Student: What is the target?

Tutor: It is ThiS from Shewanella, a small sulfur-carrier protein of thiamine biosynthesis.

Student: The target's sequence is: MQQLRDSVKEVLMKLIINAVAEEVLLNISITTLLEQRDIAANSVAVVVNGVITPRSSWSTTICQANDEIEIFSAVAGG

The starting design, a 91-residue minibinder, is: NKKKKKLKKIIKEFIEYALEQVEKYKDEFQKMLDQGEVIVFKMEVENQNGKEKEVKMQLTPETLKDKEKLKDLLSDFLILMLYILAKQEEQ

This is the structural model for those sequences.
């Protein structure tokens, strides 16, 4: 029982994504976060805690607990 | 759509101008960074919930010395500008 609880506790953290609180894996990168949401990387801008996170940094930017992440899509009109 | 095509042309011209300006003042920006200053450009963006948020674009030593990283940063800014314009059309 204790070993199972310790394993689960180790794995998750809270992020605030587009104003919605979600539990996600610890040490998730911006790249992995976008992949899990099926978001086409070349169609969005990602802002973490109010600062644009450049796409060149997405794979090395590890989300921290309670990060506020906003994903903005450039929807081509039509 | 004429409005959308005109906007894309303006944004492309702005990106080319922005790249040119960063190159023109590169030594001044580098001097500011060497002195420990933070170079930040701020904008106001209405998020998906209708809330106004301040968004910052930061120039870093990495973006100043690597032109491809600078283009990537400016592309992210461009996507944000397109989002802002699309939100205005919804209203």
């Amino acid at each position: 029982m204790q070993q199972l609880r310790d394993s689960v506790k180790e794995v998750l953290m809270k992020l605030i994504i587009n104003a919605v609180a979600e539990e996600v894996l610890l040490n998730i990168s911006i790249t992995t976060l976008l992949e899990q949401r099926d978001i086409a990387a070349n169609s969005v801008a990602v802002v973490v805690n109010g600062v644009i996170t450049p796409r060149s940094s997405w794979s090395t930017t590890i989300c921290q607990a309670n990060d506020e992440i906003e994903i903005f899509s450039a929807v081509a009109g039509g | 759509n004429k409005k959308k095509k005109k906007l894309k042309k303006i944004i492309k011209e702005f990106i080319e101008y922005a790249l040119e300006q960063v190159e023109k003042y590169k030594d001044e920006f580098q001097k500011m960074l060497d002195q420990g200053e933070v170079i930040v450009f701020k904008m106001e963006v209405e998020n998906q919930n209708g809330k106004e948020k301040e968004v910052k674009m930061q120039l870093t030593p990495e973006t100043l010395k690597d032109k491809e990283k600078l283009k990537d940063l400016l592309s992210d800014f461009l996507i944000l500008m397109l989002y802002i314009l699309a939100k205005q059309e919804e209203q």

Where does it sit?

Tutor: It covers a largely nonpolar patch that includes the target's A45, V47, I52 and F72. The binder's second strand makes backbone hydrogen bonds with the target's G50 and I52, while its third helix runs from the target's P54 and R55 toward A74. All the structures and changes in binding here come from computation, not measurement.

Student: The first trial edits the binder with K56R and I79L. What happens?

Tutor: It ranks lower than the start, which remains the running best. On the second strand, R56 keeps the backbone pairing and adds a hydrogen bond to the target's N49 backbone. On the third helix, L79 trades the target's A45 for A74, and elsewhere binder Q48 loses its hydrogen bond to the target's I71. Either edit could be responsible.

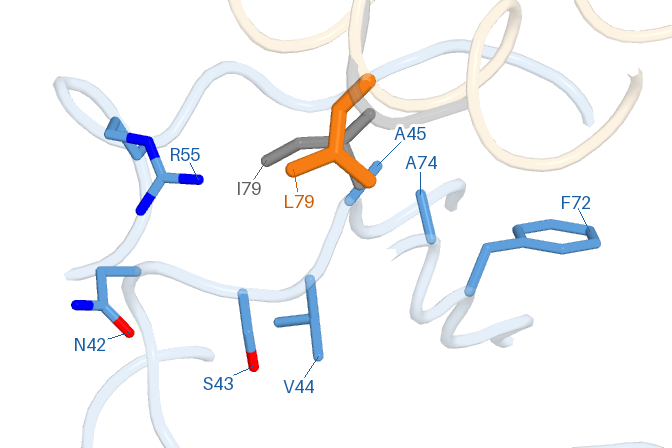
I79L near the target's V44, A45 and A74, with the old side chain gray, the new one orange and target residues blue. In every panel, a dashed line is a polar contact in that particular model; some don't hold up in repeat predictions, and the text doesn't count them.

Student: What about N49Y, E68Q, D76G and L82I?

Tutor: This design is more likely to bind, by the model, and becomes the running best, carrying all four edits forward. In a binder loop, Y49 now rests against the target's A19 and hydrogen-bonds to its N18 backbone. On the third helix, G76 gives up a salt bridge to the target's R55, but binder D72 takes it over and also bonds to the target's S56 backbone. Q68 only grazes the target, and I82 keeps the contact with its A74. Removing the side chain at 76 may let the helix settle closer, though no edit is isolated.

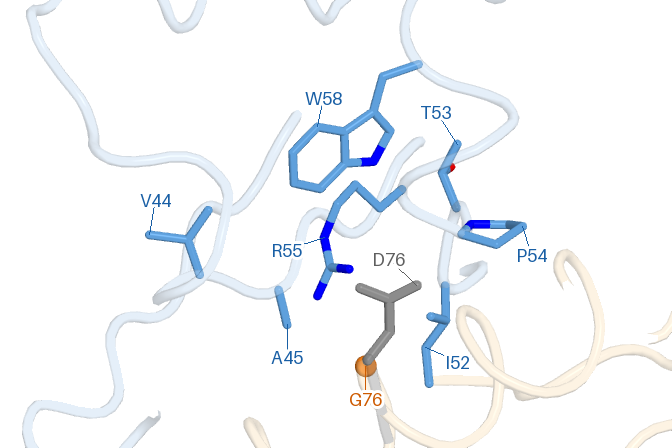
D76G with the target's A45, I52, P54 and R55.

Student: Next come L80M and Y83H, both on that helix.

Tutor: The pair ranks lower than the running best. M80 reaches the target's V47 but leaves I52, and H83 still meets the target's F72 with a smaller, more polar ring. Either may suit this greasy patch less well. Binder K53 also loses its salt bridge to the target's E68.

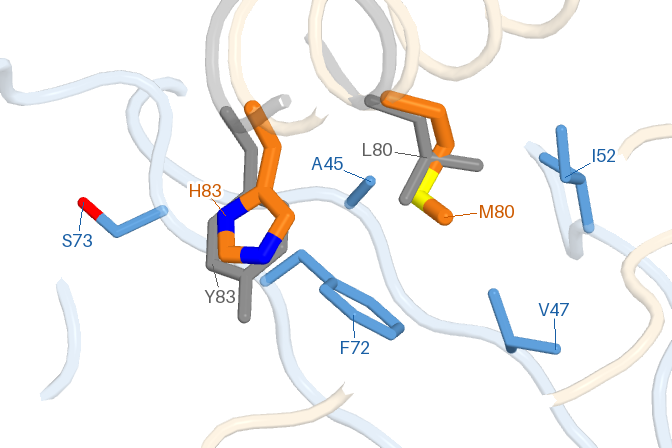
L80M and Y83H among the target's A45, V47, I52 and F72.

Student: And E54T, K56G, L73F and L80Y?

Tutor: Predicted binding is far weaker, and the model cannot place the binder reliably. Its L73 and L80 both lay against the target's I52, where larger rings may not fit. Glycine at 56 could also loosen the pairing strand.

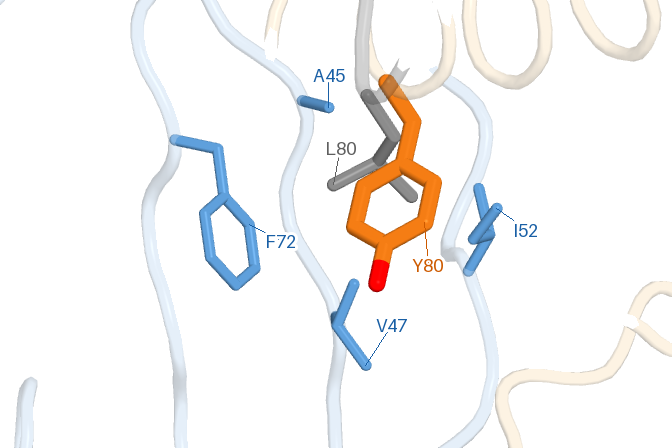
L80Y with the target's A45, V47, I52 and F72.

Student: How do K56R, K69T, D72N and F77L fare?

Tutor: They rank lower. Binder D72 had a salt bridge to the target's R55 and hydrogen bonds to S56; neutral N72 merely brushes them, a plausible cost. R56 again bonds to the target's N49 backbone, L77 keeps the contact with its I52, and T69 stays marginal.

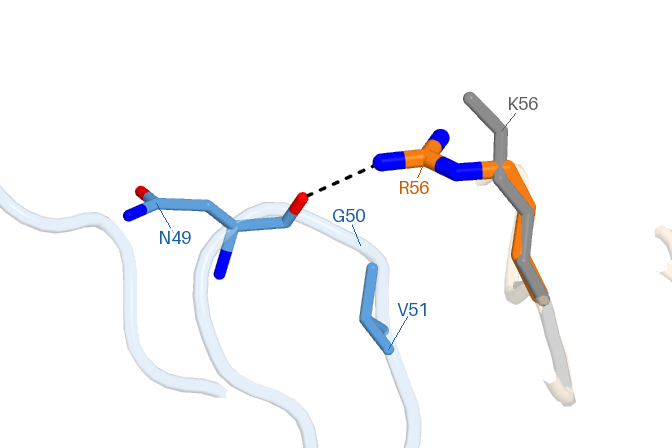
K56R beside the target's N49, G50 and V51.

Student: Suppose the edits are L7N, K53E, L73I and F77Y.

Tutor: The design is much less likely to bind, by the model. K53, on the second strand, paired with the target's E68 and E70, whereas E53 puts one negative charge beside another at E70. I73 also loses the target's I52, which Y77 still touches. N7 is off the interface, but could unsettle the first helix.

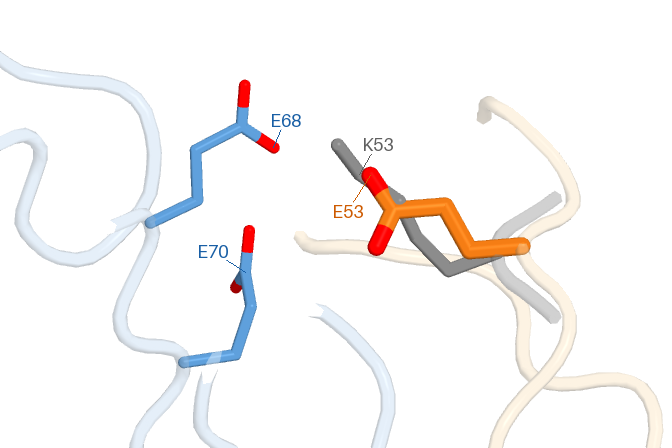
K53E with the target's E68 and E70.

Student: What do Q68Y and Y83V do?

Tutor: They are predicted to weaken binding. Binder Y68 finds no lasting partner. V83 still touches the target's F72, but valine offers less surface than an aromatic ring and favors helices less, which may explain the drop.

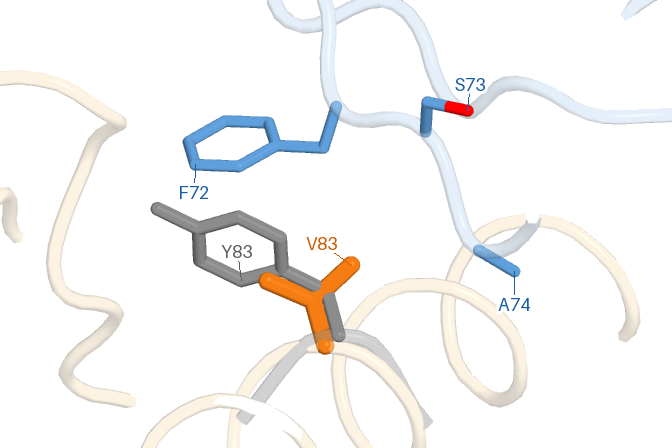
Y83V near the target's F72, S73 and A74.

Student: Now L7I, E54N, L73F and L80Y?

Tutor: This ranks far lower, with no dependable arrangement of the complex. L73F and L80Y recur from the fourth trial, this time with binder K56 intact. That strengthens the suspicion of crowding around the target's I52, without separating the two rings.

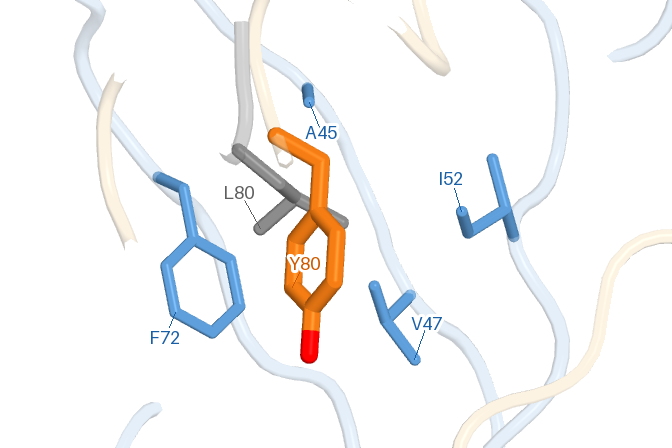
L80Y facing the target's A45, V47, I52 and F72.

Student: Then V45T, E54K, Q58F and L73I?

Tutor: The model expects much weaker binding. Binder F58 gains contact with the target's V51, but I73 again lets go of I52, and T45, on the first strand, brings a polar hydroxyl toward the target's F72. Binder K53 also loses its bridge to the target's E68. Poorer nonpolar packing may contribute.

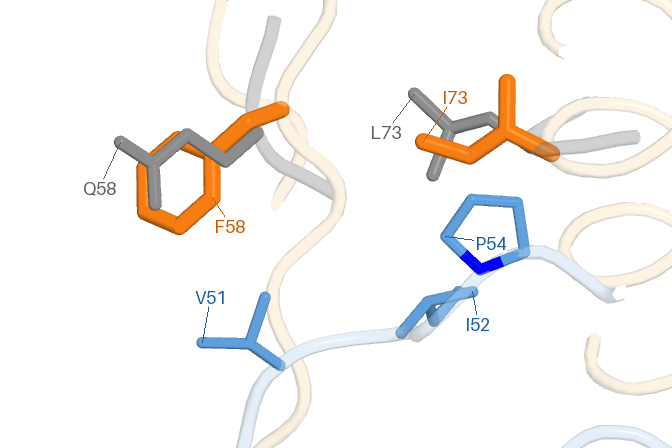
L73I and Q58F with the target's V51, I52 and P54.

Student: How about Q48M, E54P, K69L and D72N?

Tutor: The result ranks lower. Binder M48 and L69 gain contacts with the target's N18 and P54, respectively. However, N72 offers the target's R55 only a hydrogen bond in place of a salt bridge, and proline at 54 may distort the binder's second strand.

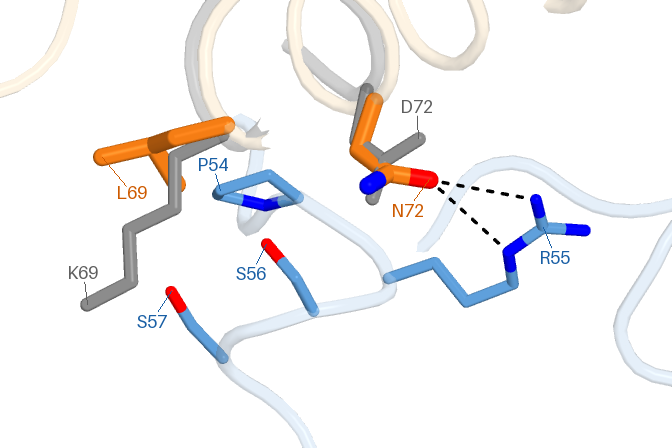
D72N and K69L near the target's P54, R55, S56 and S57.

Student: Take M57R, L73I, I79Y and L80I.

Tutor: Binding is less likely, by the model. Binder R57 reaches the target's I52 and P54, but both new isoleucines lose I52, perhaps because branching near the backbone changes their reach. Y79 swaps the target's A45 for S43, and binder D72 loses its salt bridge.

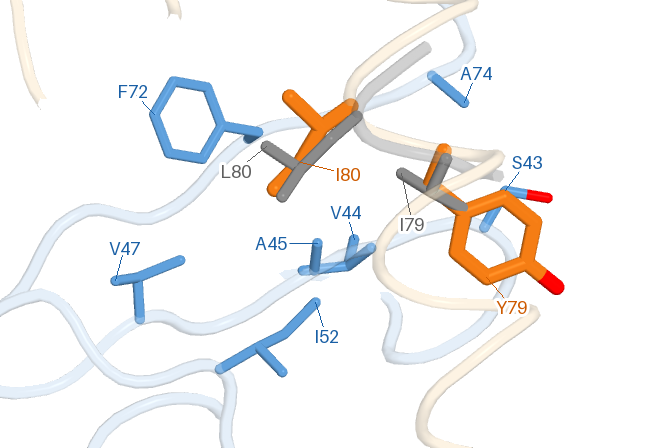
I79Y and L80I with the target's S43, V44, A45, I52 and F72.

Student: What follows from K56Y, Q58M, L73Y and Y83F?

Tutor: A large fall in rank, and the binder's position becomes uncertain. Binder L80 is unedited, so a ring there isn't needed for such a fall. Y73 may be too bulky between the target's I52 and P54, though the other edits could contribute.

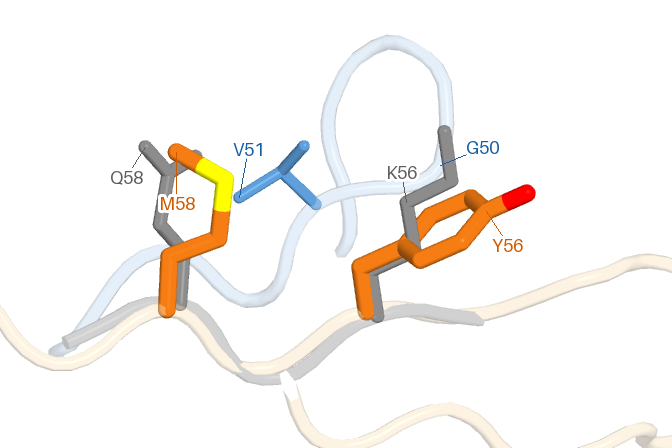
K56Y and Q58M beside the target's G50 and V51.

Student: And D72W, I79Y, L80Y and Y83S, all on the third helix?

Tutor: Binding is predicted to be far weaker, with no trustworthy placement. The edits remove the acid facing the target's R55 and the ring against its F72, and enlarge two nonpolar contact residues. Binder L73 is intact, so keeping it is not enough.

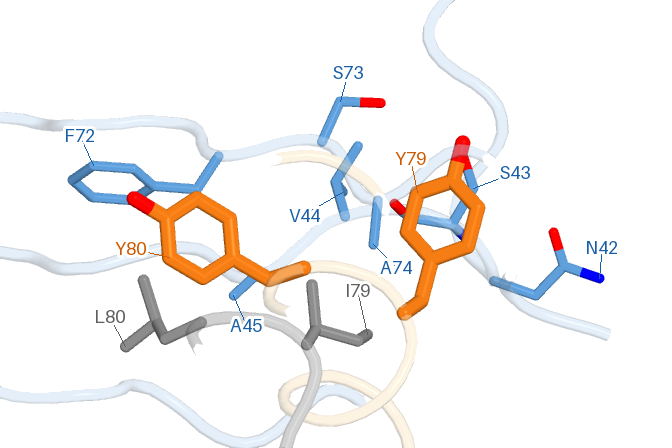
I79Y and L80Y, laid onto the earlier design's pose, with the target's V44, A45, F72 and A74.

Student: What about K53R with E54D?

Tutor: The rank is about the same, and the running best stays. Both edits preserve charge. Binder R53 only skims the target's E68 and E70, so those exact salt bridges seem dispensable, at least with a positive charge nearby.

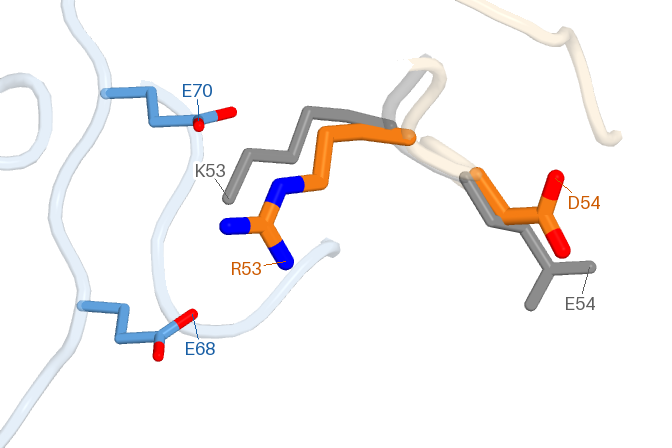
K53R and E54D with the target's E68 and E70.

Student: Next are K8N, Y49D, K56D and F77L.

Tutor: Predicted binding hardly changes, and the edits are not kept. Binder D49 loses the hydrogen bond to the target's N18, and L77 scarcely reaches its I52, suggesting neither contact is essential. D56 keeps the bonds to the target's G50 and I52 despite reversing charge, since they use the backbone.

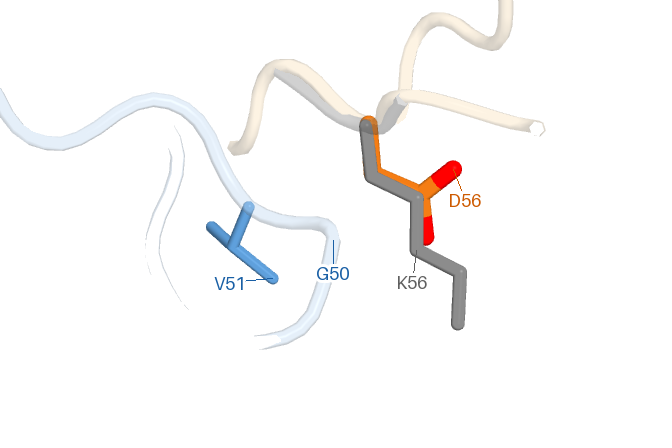
K56D next to the target's G50 and V51.

Student: How does K8L with V55L do?

Tutor: It ranks lower. On the second strand, V55 nestled against the target's V47 and I52; L55 keeps V47 but exchanges I52 for G50 and F72. Valine may fit better, and it favors strands. Binder L8 is away from the target, yet could affect the fold.

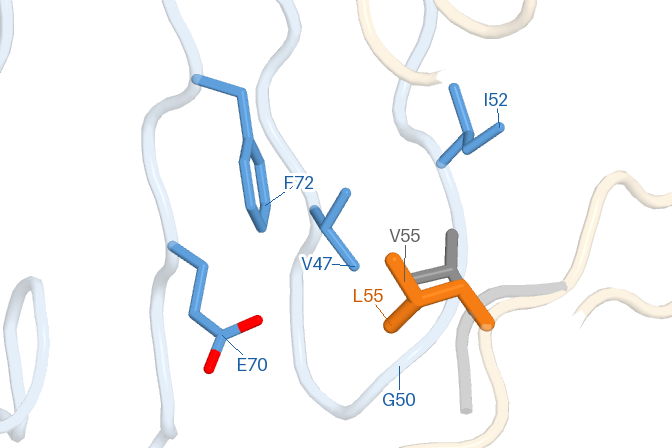
V55L among the target's V47, G50, I52 and F72.

Student: And T63I with S75E?

Tutor: This design is predicted to bind more tightly and becomes the running best, keeping both edits. Neither position, on the second and third helices respectively, makes a steady target contact. Binder N47 gains a hydrogen bond to the target's E70 and K53 leans against that glutamate, while Y49 leaves the target's A19. The contacts don't clearly explain the gain, which may be indirect.

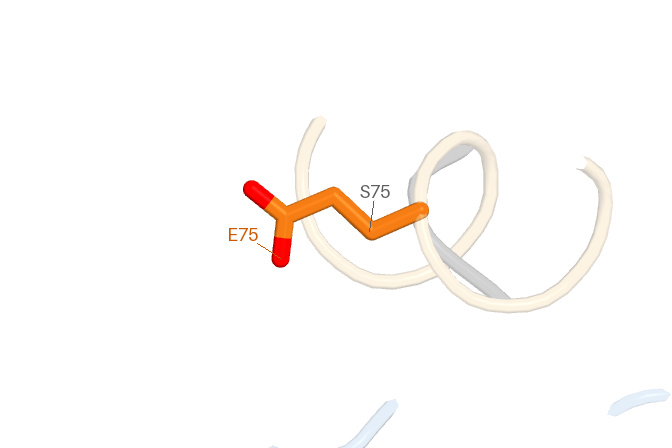
S75E, with no target residue close enough to be drawn.

Student: From there, L80V and I82F?

Tutor: It is about as likely to bind, by the model, so the running best stands. Binder V80 keeps the target's F72 but loses I52, while F82 still meets its A74. A smaller side chain at 80 seems tolerable, at least alongside F82.

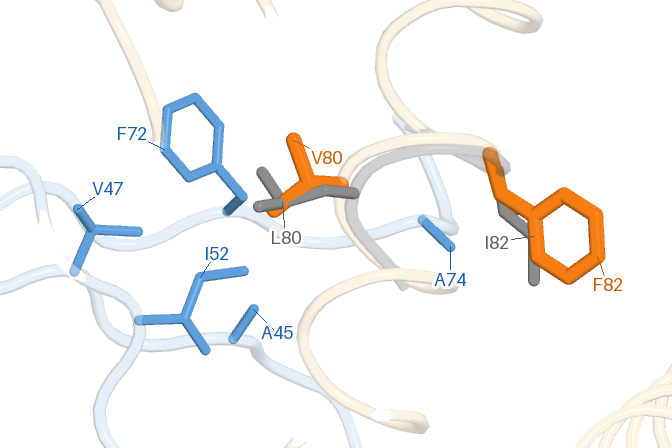
L80V and I82F with the target's I52, F72 and A74.

Student: What of E54Q, L73F, L80F and Y83E?

Tutor: They rank far lower, and the model finds no convincing placement. Rings again replace both binder leucines, so tyrosine's hydroxyl at 80 is unlikely to be the whole earlier problem. E83 would also put a charge beside the target's nonpolar F72.

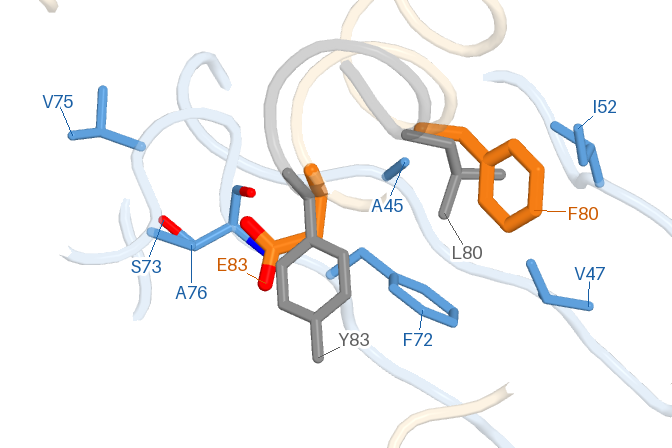
L80F and Y83E near the target's V47, I52 and F72.

Student: Which design is best overall?

Tutor: The one from the seventeenth trial, with N49Y, T63I, E68Q, S75E, D76G and L82I. It ranks higher than the start, and its interface is confidently predicted. Its sequence is: NKKKKKLKKIIKEFIEYALEQVEKYKDEFQKMLDQGEVIVFKMEVENQYGKEKEVKMQLTPEILKDKQKLKDLLEGFLILMIYILAKQEEQ

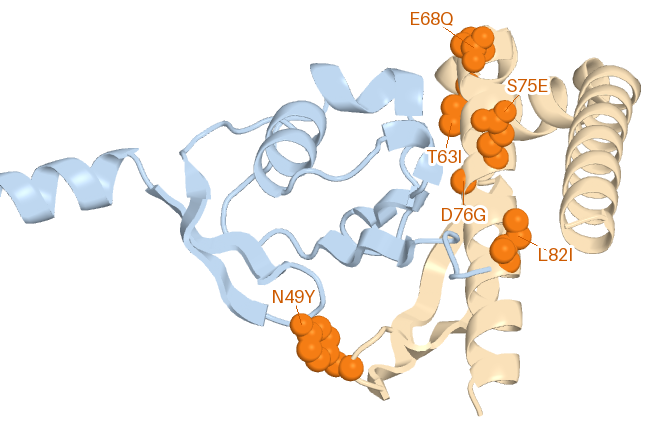
The final complex, with the target pale blue, the binder pale orange and side chains that differ from the start as orange spheres.

Student: So what does this target want from a binder?

Tutor: The predictions favor a paired strand beside a closely fitting nonpolar helix face. Binder position 56 supplies backbone bonds to the target's G50 and I52, and valine at 55 covers its V47 and I52. On the helix, they favor leucine at 73 against the target's I52 and P54, leucine or perhaps valine at 80 and tyrosine at 83 against its F72, and isoleucine at 79 over its V44, A45 and A74. Binder V45 also meets the target's F72, and a nonpolar residue at 82 covers its A74.

At the edges, they favor aspartate at binder position 72, facing the target's R55 and S56, and a positive charge at 53, near its E70. The designs to avoid, by the model, have aromatic rings at 73 or 80, isoleucine at 73, glutamate at 53 or no charge at 72. Those edits always came with others, so their individual roles remain inferences.